The target is the inner membrane protein DUF1819 from Blautia, possibly a single domain of it.

Target sequence: MIEVNILKEPYYCRTKDLLWSRETRQMFELLVNEKKTIAEFKELAEKENIFNAASVNRAGNIWTALARRNAAVEDEFRIVYLDSSSEMQKLMSIVLIMLTDRTFYEFMDNIFKEKLIIGDLHISDADVIGFIHDIQTRDERAAKWTDGGIKKLRSQYLMILRDAELIPKELKNRNIIRPILSPEVTDYLNENGMDRIRGILVGERV

Starting binder sequence: HKSKLSEAERRRLRRMAERIAEILRIFRAIEEEIEEEEDESGESSEVFDDMMVFLFEVMEVLYAALFAIQKKLRG

A model of the two together, with the target as the first chain:
Amino acid sequence: MIEVNILKEPYYCRTKDLLWSRETRQMFELLVNEKKTIAEFKELAEKENIFNAASVNRAGNIWTALARRNAAVEDEFRIVYLDSSSEMQKLMSIVLIMLTDRTFYEFMDNIFKEKLIIGDLHISDADVIGFIHDIQTRDERAAKWTDGGIKKLRSQYLMILRDAELIPKELKNRNIIRPILSPEVTDYLNENGMDRIRGILVGERV
Amino acid sequence: HKSKLSEAERRRLRRMAERIAEILRIFRAIEEEIEEEEDESGESSEVFDDMMVFLFEVMEVLYAALFAIQKKLRG
């Protein structure tokens, strides 16, 4: 049901968001283990610079994205995340983005999943730009996105995929690395109404 | 008395979930507007920082209500 809600949201061109799986781990440790509030987490991010961000503004941008993602999940997700390997935390961070960003959800559903299904394990610049242009033909708000915003969005999506190890870190290598979900994450997604997200990640039609 | 949901109760719960989801979409639009304003000014305000915290806290409660409704509809 949460997946159905994301498909009713507006398309956003979020050019500042990254995967932030390590920072997500820091946040969930504070919220779950230390019983901190989201407000206390903001103080740590901005005053103590626990992310080692280049500026207070950057730390605030990270906090904002993580607070948005945190609001969409509950303690079971947070506990599974904390108990997972770093590789699985990266994939769970992809889930967090998909739960809170319709544009990214549809990119994963329409491009990434389909590439896995047909076995065309490569994501080109044209794949990303073509996806964005398709949204622009269907949505009046997206039609107003600037060329500069579109180029930034493409760069962010590729960086998110690289950070999640869904494509290699080498900038010219766009070969998709098939993800493997742990049994614990698979069970969580199936049991919590996220069957479609699981299918997107592993290349299954659900 | 161990109650199962009637079809009328199921319809009411589905309507409540749709209205909560609509409220969440409005809150997300407000959050995006604040972020856009901070980008244009190049600075954040303590007043808007406090408002952002409250906004995310309210959204978390609304998501929790959605989860609870979904559980009842599945049971």

Every structure and effect here is computed rather than measured, and comes from comparing predicted interfaces.

## Step 1: Glu46

With glutamine in place of the binder's Glu46, affinity is estimated to be close to that of the parent sequence, the best design so far. Neither side chain, on the binder's second helix, makes a lasting contact with the target, so the charge appears to matter little. The edit is not kept.

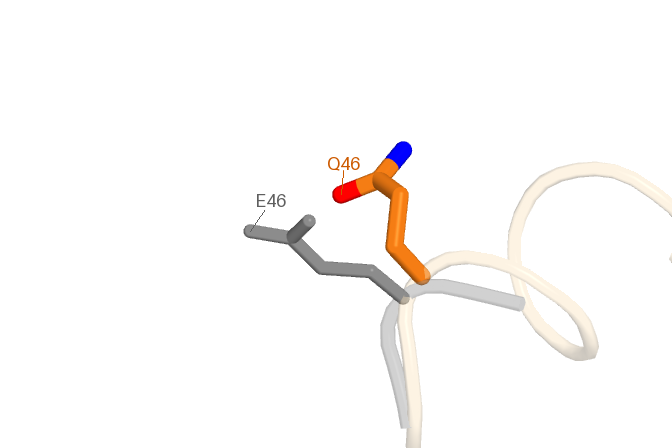
Glutamine (orange) in place of Glu46 (gray), with no target residue, blue in these close-ups, near enough to draw. Only one of the repeated predictions is pictured each time, with dashes for its possible hydrogen bonds; only those that persist from model to model count as bonds in the text.

## Step 2: Val53, Phe56, Tyr63

Alanine in place of Val53, serine in place of Phe56 and asparagine in place of Tyr63 compromise predicted affinity. In the parent sequence, these second-helix residues cover a largely nonpolar strip of the target: Val53 meets Ala39 and Trp63, Phe56 meets Trp63, Thr64, Ala67 and Arg68, and Tyr63 meets Ala71 and Ala72. The variant cannot be placed reliably, plausibly because smaller side chains bury less of this strip. It is discarded.

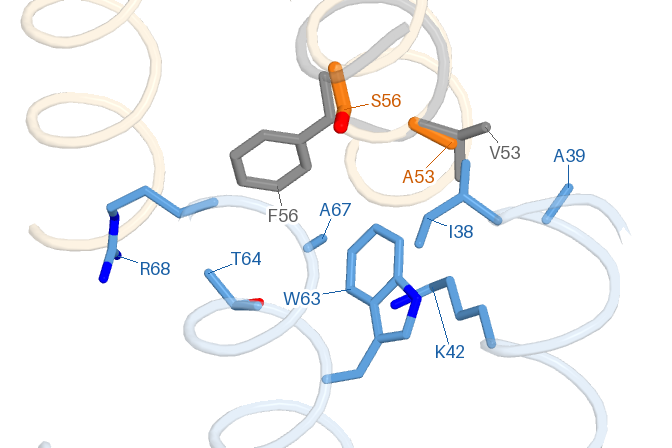
Serine in place of Phe56 and alanine in place of Val53, overlaid on the parent pose near target Ala39, Trp63 and Arg68.

## Step 3: Glu32, Met52, Leu66

With aspartate in place of Glu32, phenylalanine in place of Met52 and lysine in place of Leu66, modelled binding is worse, and the edits are dropped. Glu32, on the first helix, lies against target Tyr12 and forms a salt bridge with target Arg14. Met52 touches target Trp63, while Leu66 has no stable partner. The new pose is uncertain, so shorter reach, added bulk and a disturbed fold all remain possible causes.

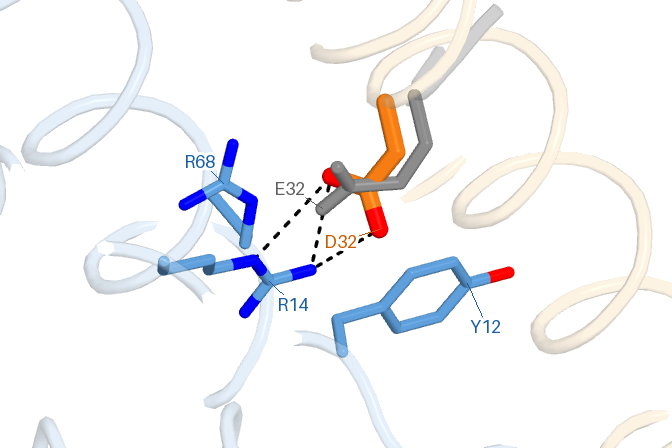
Aspartate in place of Glu32, near target Tyr12, Arg14 and Arg68.

## Step 4: Arg28, Phe56, Phe67

Given glutamine in place of Arg28, tyrosine in place of Phe56 and aspartate in place of Phe67, predicted engagement likely fades. The parent's Arg28 pairs with target Glu9, and its Phe67 rests on target Ile2, Val73 and Glu74. No dependable pose emerges. Aspartate may be repelled by Glu74, and a hydroxyl at binder position 56 may be costly to bury. The parent sequence stands.

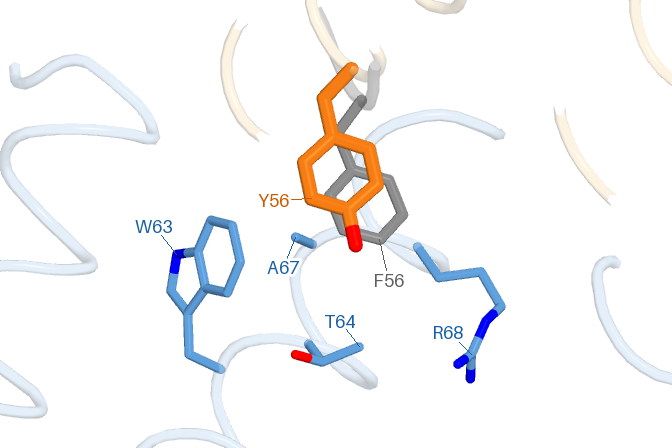
Tyrosine in place of Phe56, overlaid on the parent pose beside target Trp63, Thr64, Ala67 and Arg68.

## Step 5: Asp39, Glu57

With alanine in place of Asp39 and aspartate in place of Glu57, estimated affinity is lower than the parent's. Alanine cannot reproduce the salt bridge from Asp39 to target Lys16, and aspartate may fall short of target Ile38, which Glu57 touches. Either could matter, as the variant's placement is unresolved. Neither edit is kept.

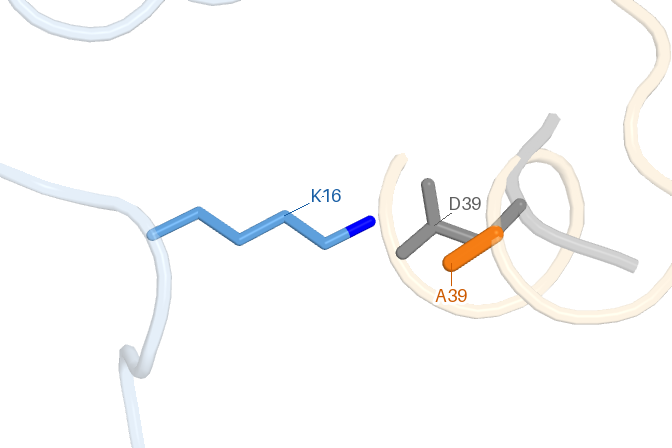
Alanine in place of Asp39, near target Lys16.

## Step 6: Glu31, Glu60

Arginine in place of Glu31 and alanine in place of Glu60 leave predicted affinity compromised. The parent's glutamates form salt bridges with target Arg68 and Arg78, respectively. The edits remove both acids and put a positive charge where Arg68 could repel it. Without a trustworthy pose, this explanation is tentative. The variant is set aside.

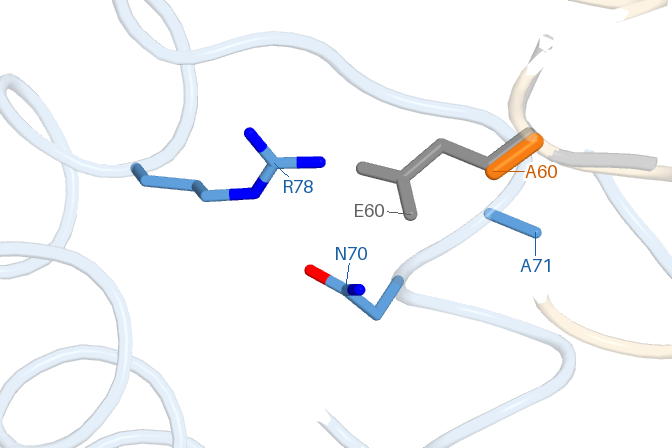
Alanine in place of Glu60, overlaid on the parent pose near target Asn70, Ala71 and Arg78.

## Step 7: Arg25

With glutamate in place of Arg25, computed binding is worse. Arg25 extends from the first helix across target Lys8 and Glu9. The variant has no convincing pose, perhaps because the shorter, acidic side chain covers less surface and is repelled by Glu9. This single edit shows that the position is sensitive, and arginine stays.

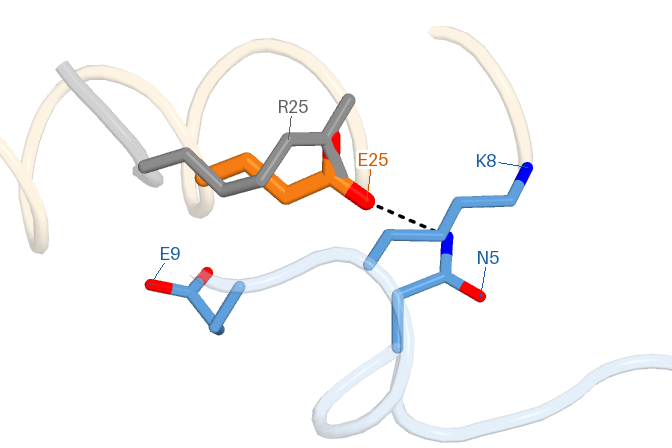
Glutamate in place of Arg25, near target Asn5, Lys8 and Glu9.

## Step 8: Glu18, Arg28

With glutamine in place of Glu18 and lysine in place of Arg28, modelled engagement likely remains steady. Position 18 loses its salt bridge to target Lys8. Lys28 preserves the pairing with target Glu9 and avoids arginine's closeness to the like charges of target Arg14 and Arg68. The effects may cancel, or both may be small. The parent sequence is retained.

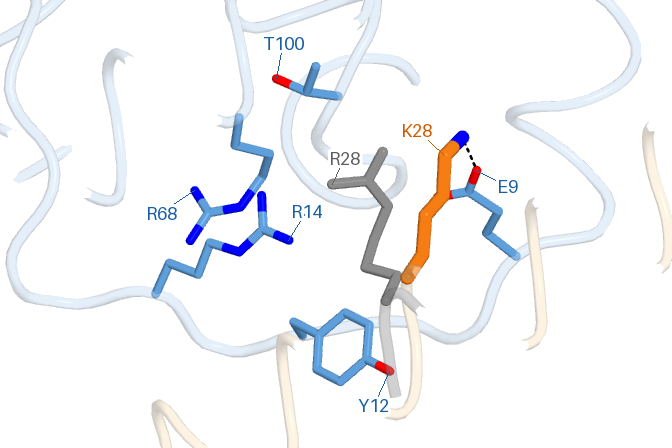
Lysine in place of Arg28, near target Glu9, Tyr12, Arg14 and Arg68.

## Step 9: Arg28, Glu35, Phe56

With serine in place of Arg28, alanine in place of Glu35 and leucine in place of Phe56, affinity is estimated to fall below the parent's. All the original side chains touch target Arg68, and Glu35 forms a salt bridge with it while lying against target Thr64. Shrinking them together may leave that patch poorly covered, though the new pose is too doubtful to tell. The edits are dropped.

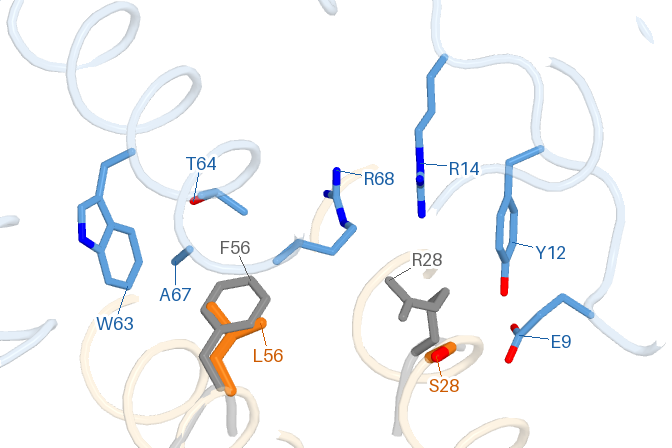
Leucine in place of Phe56 and serine in place of Arg28, near target Glu9, Trp63 and Arg68.

## Step 10: Glu18, Glu57, Leu73

Tryptophan in place of Glu18, tyrosine in place of Glu57 and methionine in place of Leu73 compromise computed affinity. Leu73 has no regular target contact, but the glutamates meet target Lys8 and Ile38. Since step 8 tolerates losing the Lys8 salt bridge, aromatic bulk is a plausible cause, although no reliable pose confirms it. The parent sequence stays.

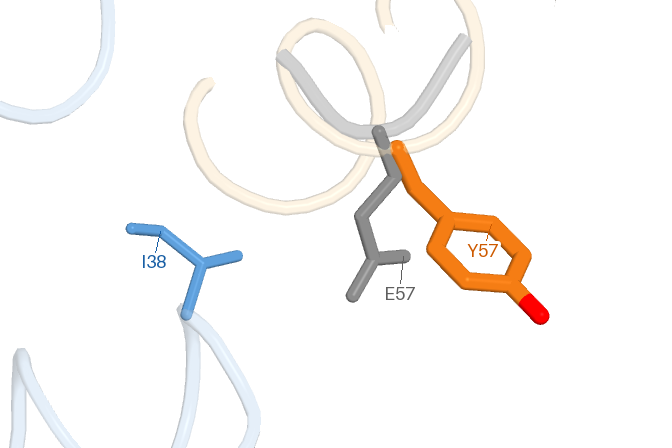
Tyrosine in place of Glu57, overlaid on the parent pose beside target Ile38.

## Step 11: Gln70

With aspartate in place of Gln70, predicted binding is better. Near the end of the second helix, this position shifts its contact from target Met1 to Ile2. Binder Phe67 also gains contact with target Met194, and binder Lys71 forms a salt bridge with target Glu76. The benefit may therefore come from the helix settling differently. This variant becomes the parent sequence.

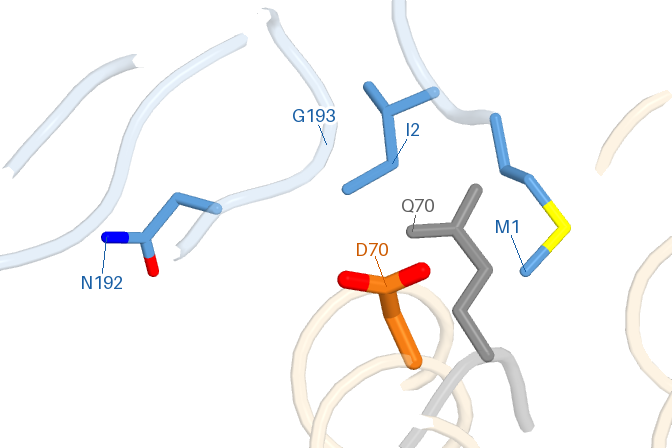
Aspartate in place of Gln70, near target Met1, Ile2, Asn192 and Gly193.

## Step 12: Glu32, Asp49

With glutamine in place of Glu32 and serine in place of Asp49, predicted engagement intensifies greatly. Gln32 stays against target Tyr12 but gives up the salt bridge to target Arg14. Ser49 trades a salt bridge with target Lys42 for a hydrogen bond, and removes a negative charge near target Glu46. Binder Lys71 also loses its new salt bridge. Relief of repulsion may outweigh these losses, though neither edit is tested alone. Both are carried forward.

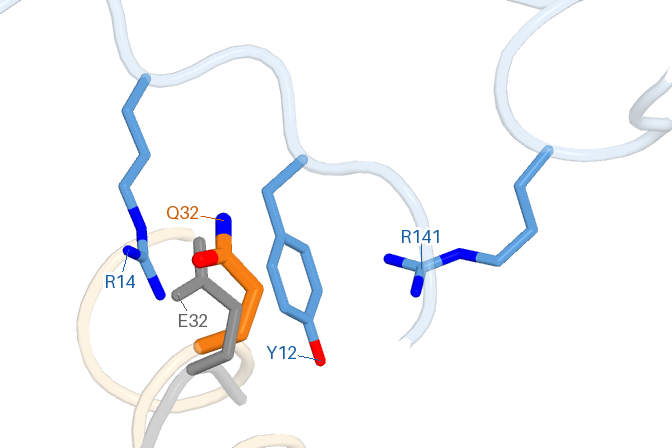
Glutamine in place of Glu32, near target Tyr12, Arg14 and Arg141.

## Step 13: Glu36, Glu60

With leucine in place of Glu36 and tyrosine in place of Glu60, estimated affinity is far lower than the parent's. Salt bridges to target Arg141 and Arg78 disappear. Leu36 finds no partner, while Tyr60 touches target Ile38, Asn70 and Ala71 and hydrogen-bonds to Asn70. Added contacts need not help: the ring may crowd this site, or the lost charges may dominate. Both edits are discarded.

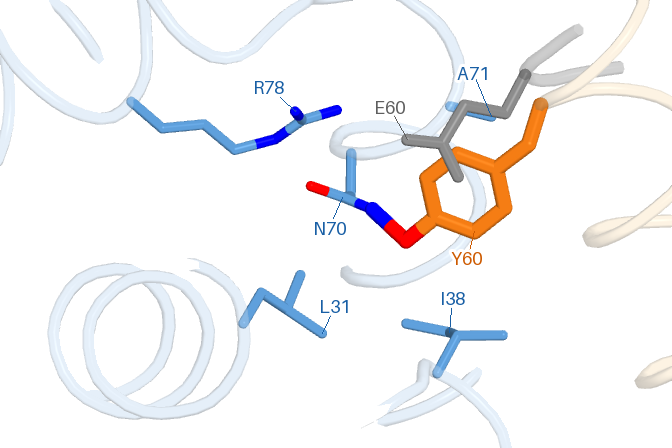
Tyrosine in place of Glu60, near target Ile38, Asn70, Ala71 and Arg78.

## Step 14: Arg25, Phe56

Methionine in place of Arg25 and leucine in place of Phe56 severely compromise predicted affinity. Met25 still lies across target Lys8 and Glu9, but offers no positive charge. Leu56 keeps target Trp63, Ala67 and Arg68 but loses Thr64, suggesting a poorer fit than the ring. Both positions also change in earlier weakened variants, so either could be responsible. The parent sequence stands.

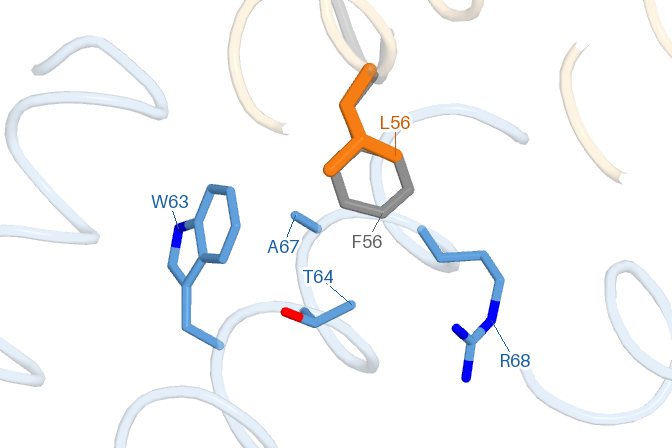
Leucine in place of Phe56, beside target Trp63, Thr64, Ala67 and Arg68.

## Step 15: Ser44, Asp50, Glu60

With tryptophan in place of Ser44, asparagine in place of Asp50 and alanine in place of Glu60, modelled binding is better. Ser44, in the loop between the helices, only grazes target Asn57, and neither Trp44 nor Asn50 makes a persistent contact. Ala60 stays against target Ala71 without the Arg78 salt bridge. These contacts do not explain the gain, but they suggest that arginine at binder position 31 was the main liability in step 6. All three edits are kept.

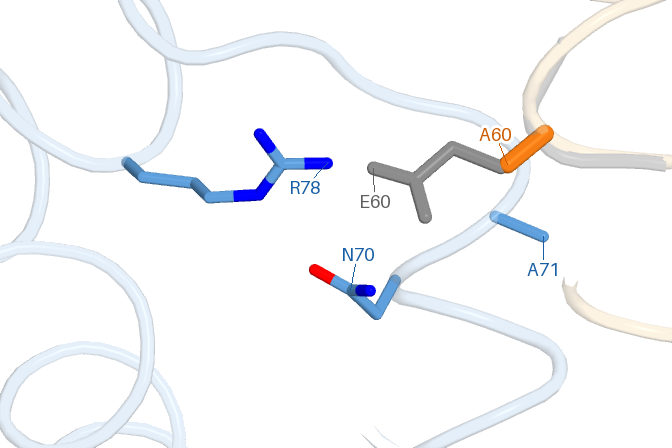
Alanine in place of Glu60, near target Asn70, Ala71 and Arg78.

## Step 16: Glu46, Phe67

With glutamine in place of Glu46 and arginine in place of Phe67, computed engagement likely intensifies. Arg67 maintains contact with target Ile2 and Glu74 and adds a hydrogen bond to the backbone of target Ala72, while binder Ser49 loses its bond to target Lys42. Gln46 still has no steady partner and made little difference in step 1, so arginine probably supplies the gain. Its long, positive side chain should suit Glu74 better than the aspartate of step 4. Both edits join the parent sequence.

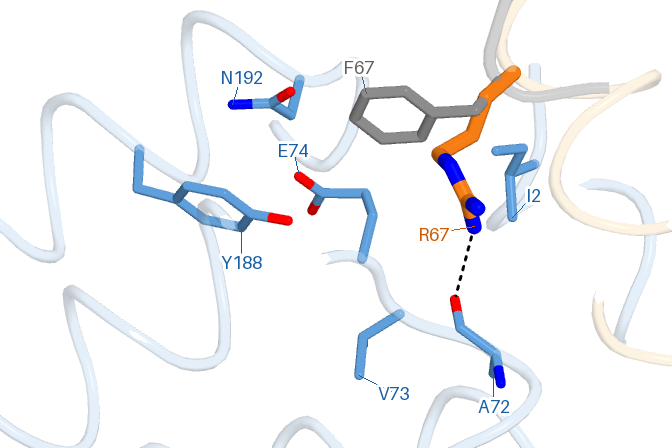
Arginine in place of Phe67, near target Ile2, Ala72, Val73 and Glu74.

## Step 17: Arg28, Glu38, Val53

With serine in place of Arg28, glutamine in place of Glu38 and leucine in place of Val53, estimated affinity is higher than the parent's. Ser28 gives up the salt bridge to target Glu9, and position 38 remains out of contact. Leu53 leaves target Trp63 and rests on Ile38, Ala39 and Lys42. The binder's loop now engages: Gly42 hydrogen-bonds through its backbone to target Asn57, and Trp44 contacts and hydrogen-bonds to target Glu46. This rearrangement may outweigh the lost contacts, which include binder Met52 with target Trp63. The edits are kept together.

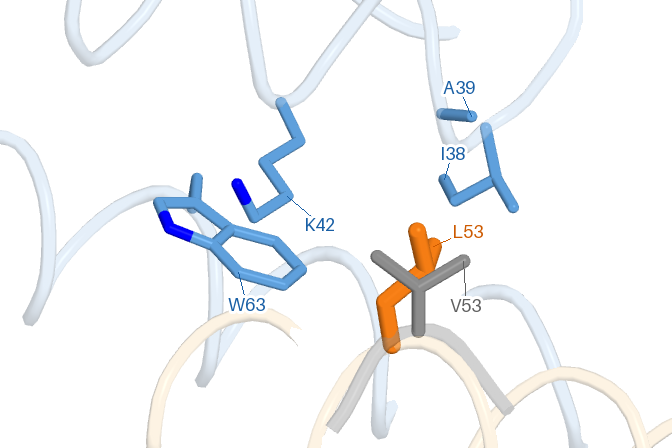
Leucine in place of Val53, near target Ile38, Ala39, Lys42 and Trp63.

## What the predictions favor

The step 17 variant is the best design overall, with a confidently modelled interface and far better predicted binding than the start.

Final binder sequence: HKSKLSEAERRRLRRMAERIAEILRIFSAIEQEIEEEQDESGEWSQVFSNMMLFLFEVMAVLYAALRAIDKKLRG

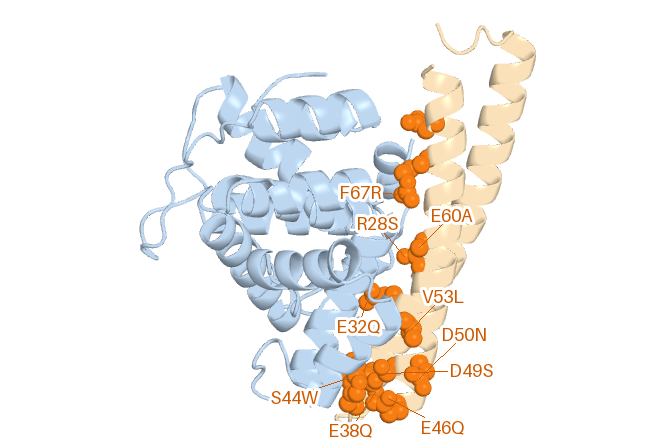
The final complex, with the target pale blue, the binder pale orange and side chains that differ from the start as orange spheres.

The predictions favor a nonpolar center, with binder Phe56 over target Trp63, Thr64, Ala67 and Arg68. It is flanked by Leu53 against target Ile38 and Ala39, a small Ala60 against target Ala71, and Tyr63 against target Ala71 and Ala72. Binder Trp44 ends up covering the target surface from Val56 to Thr64.

Around this center, charge is best placed selectively. Binder Arg25 lies by target Glu9, and Arg67 by target Glu74. Binder Glu31 and Glu35 pair with target Arg68, and Asp39 with target Lys16, while Asp70 helps near the target's N-terminus. Elsewhere the favored design uses neutral polar groups: Gln32 hydrogen-bonds to target Arg14, and Gln46, Ser49 and Asn50 to target Lys42. The original salt bridges from binder positions 28, 32, 49 and 60 appear dispensable.

The predictions argue most directly against an acid at binder position 25. Less certainly, since these edits come in groups, they argue against replacing Phe56, shrinking the nonpolar strip, or placing a positive charge at binder position 31, an acid at 67, or an aromatic ring at 57 or 60.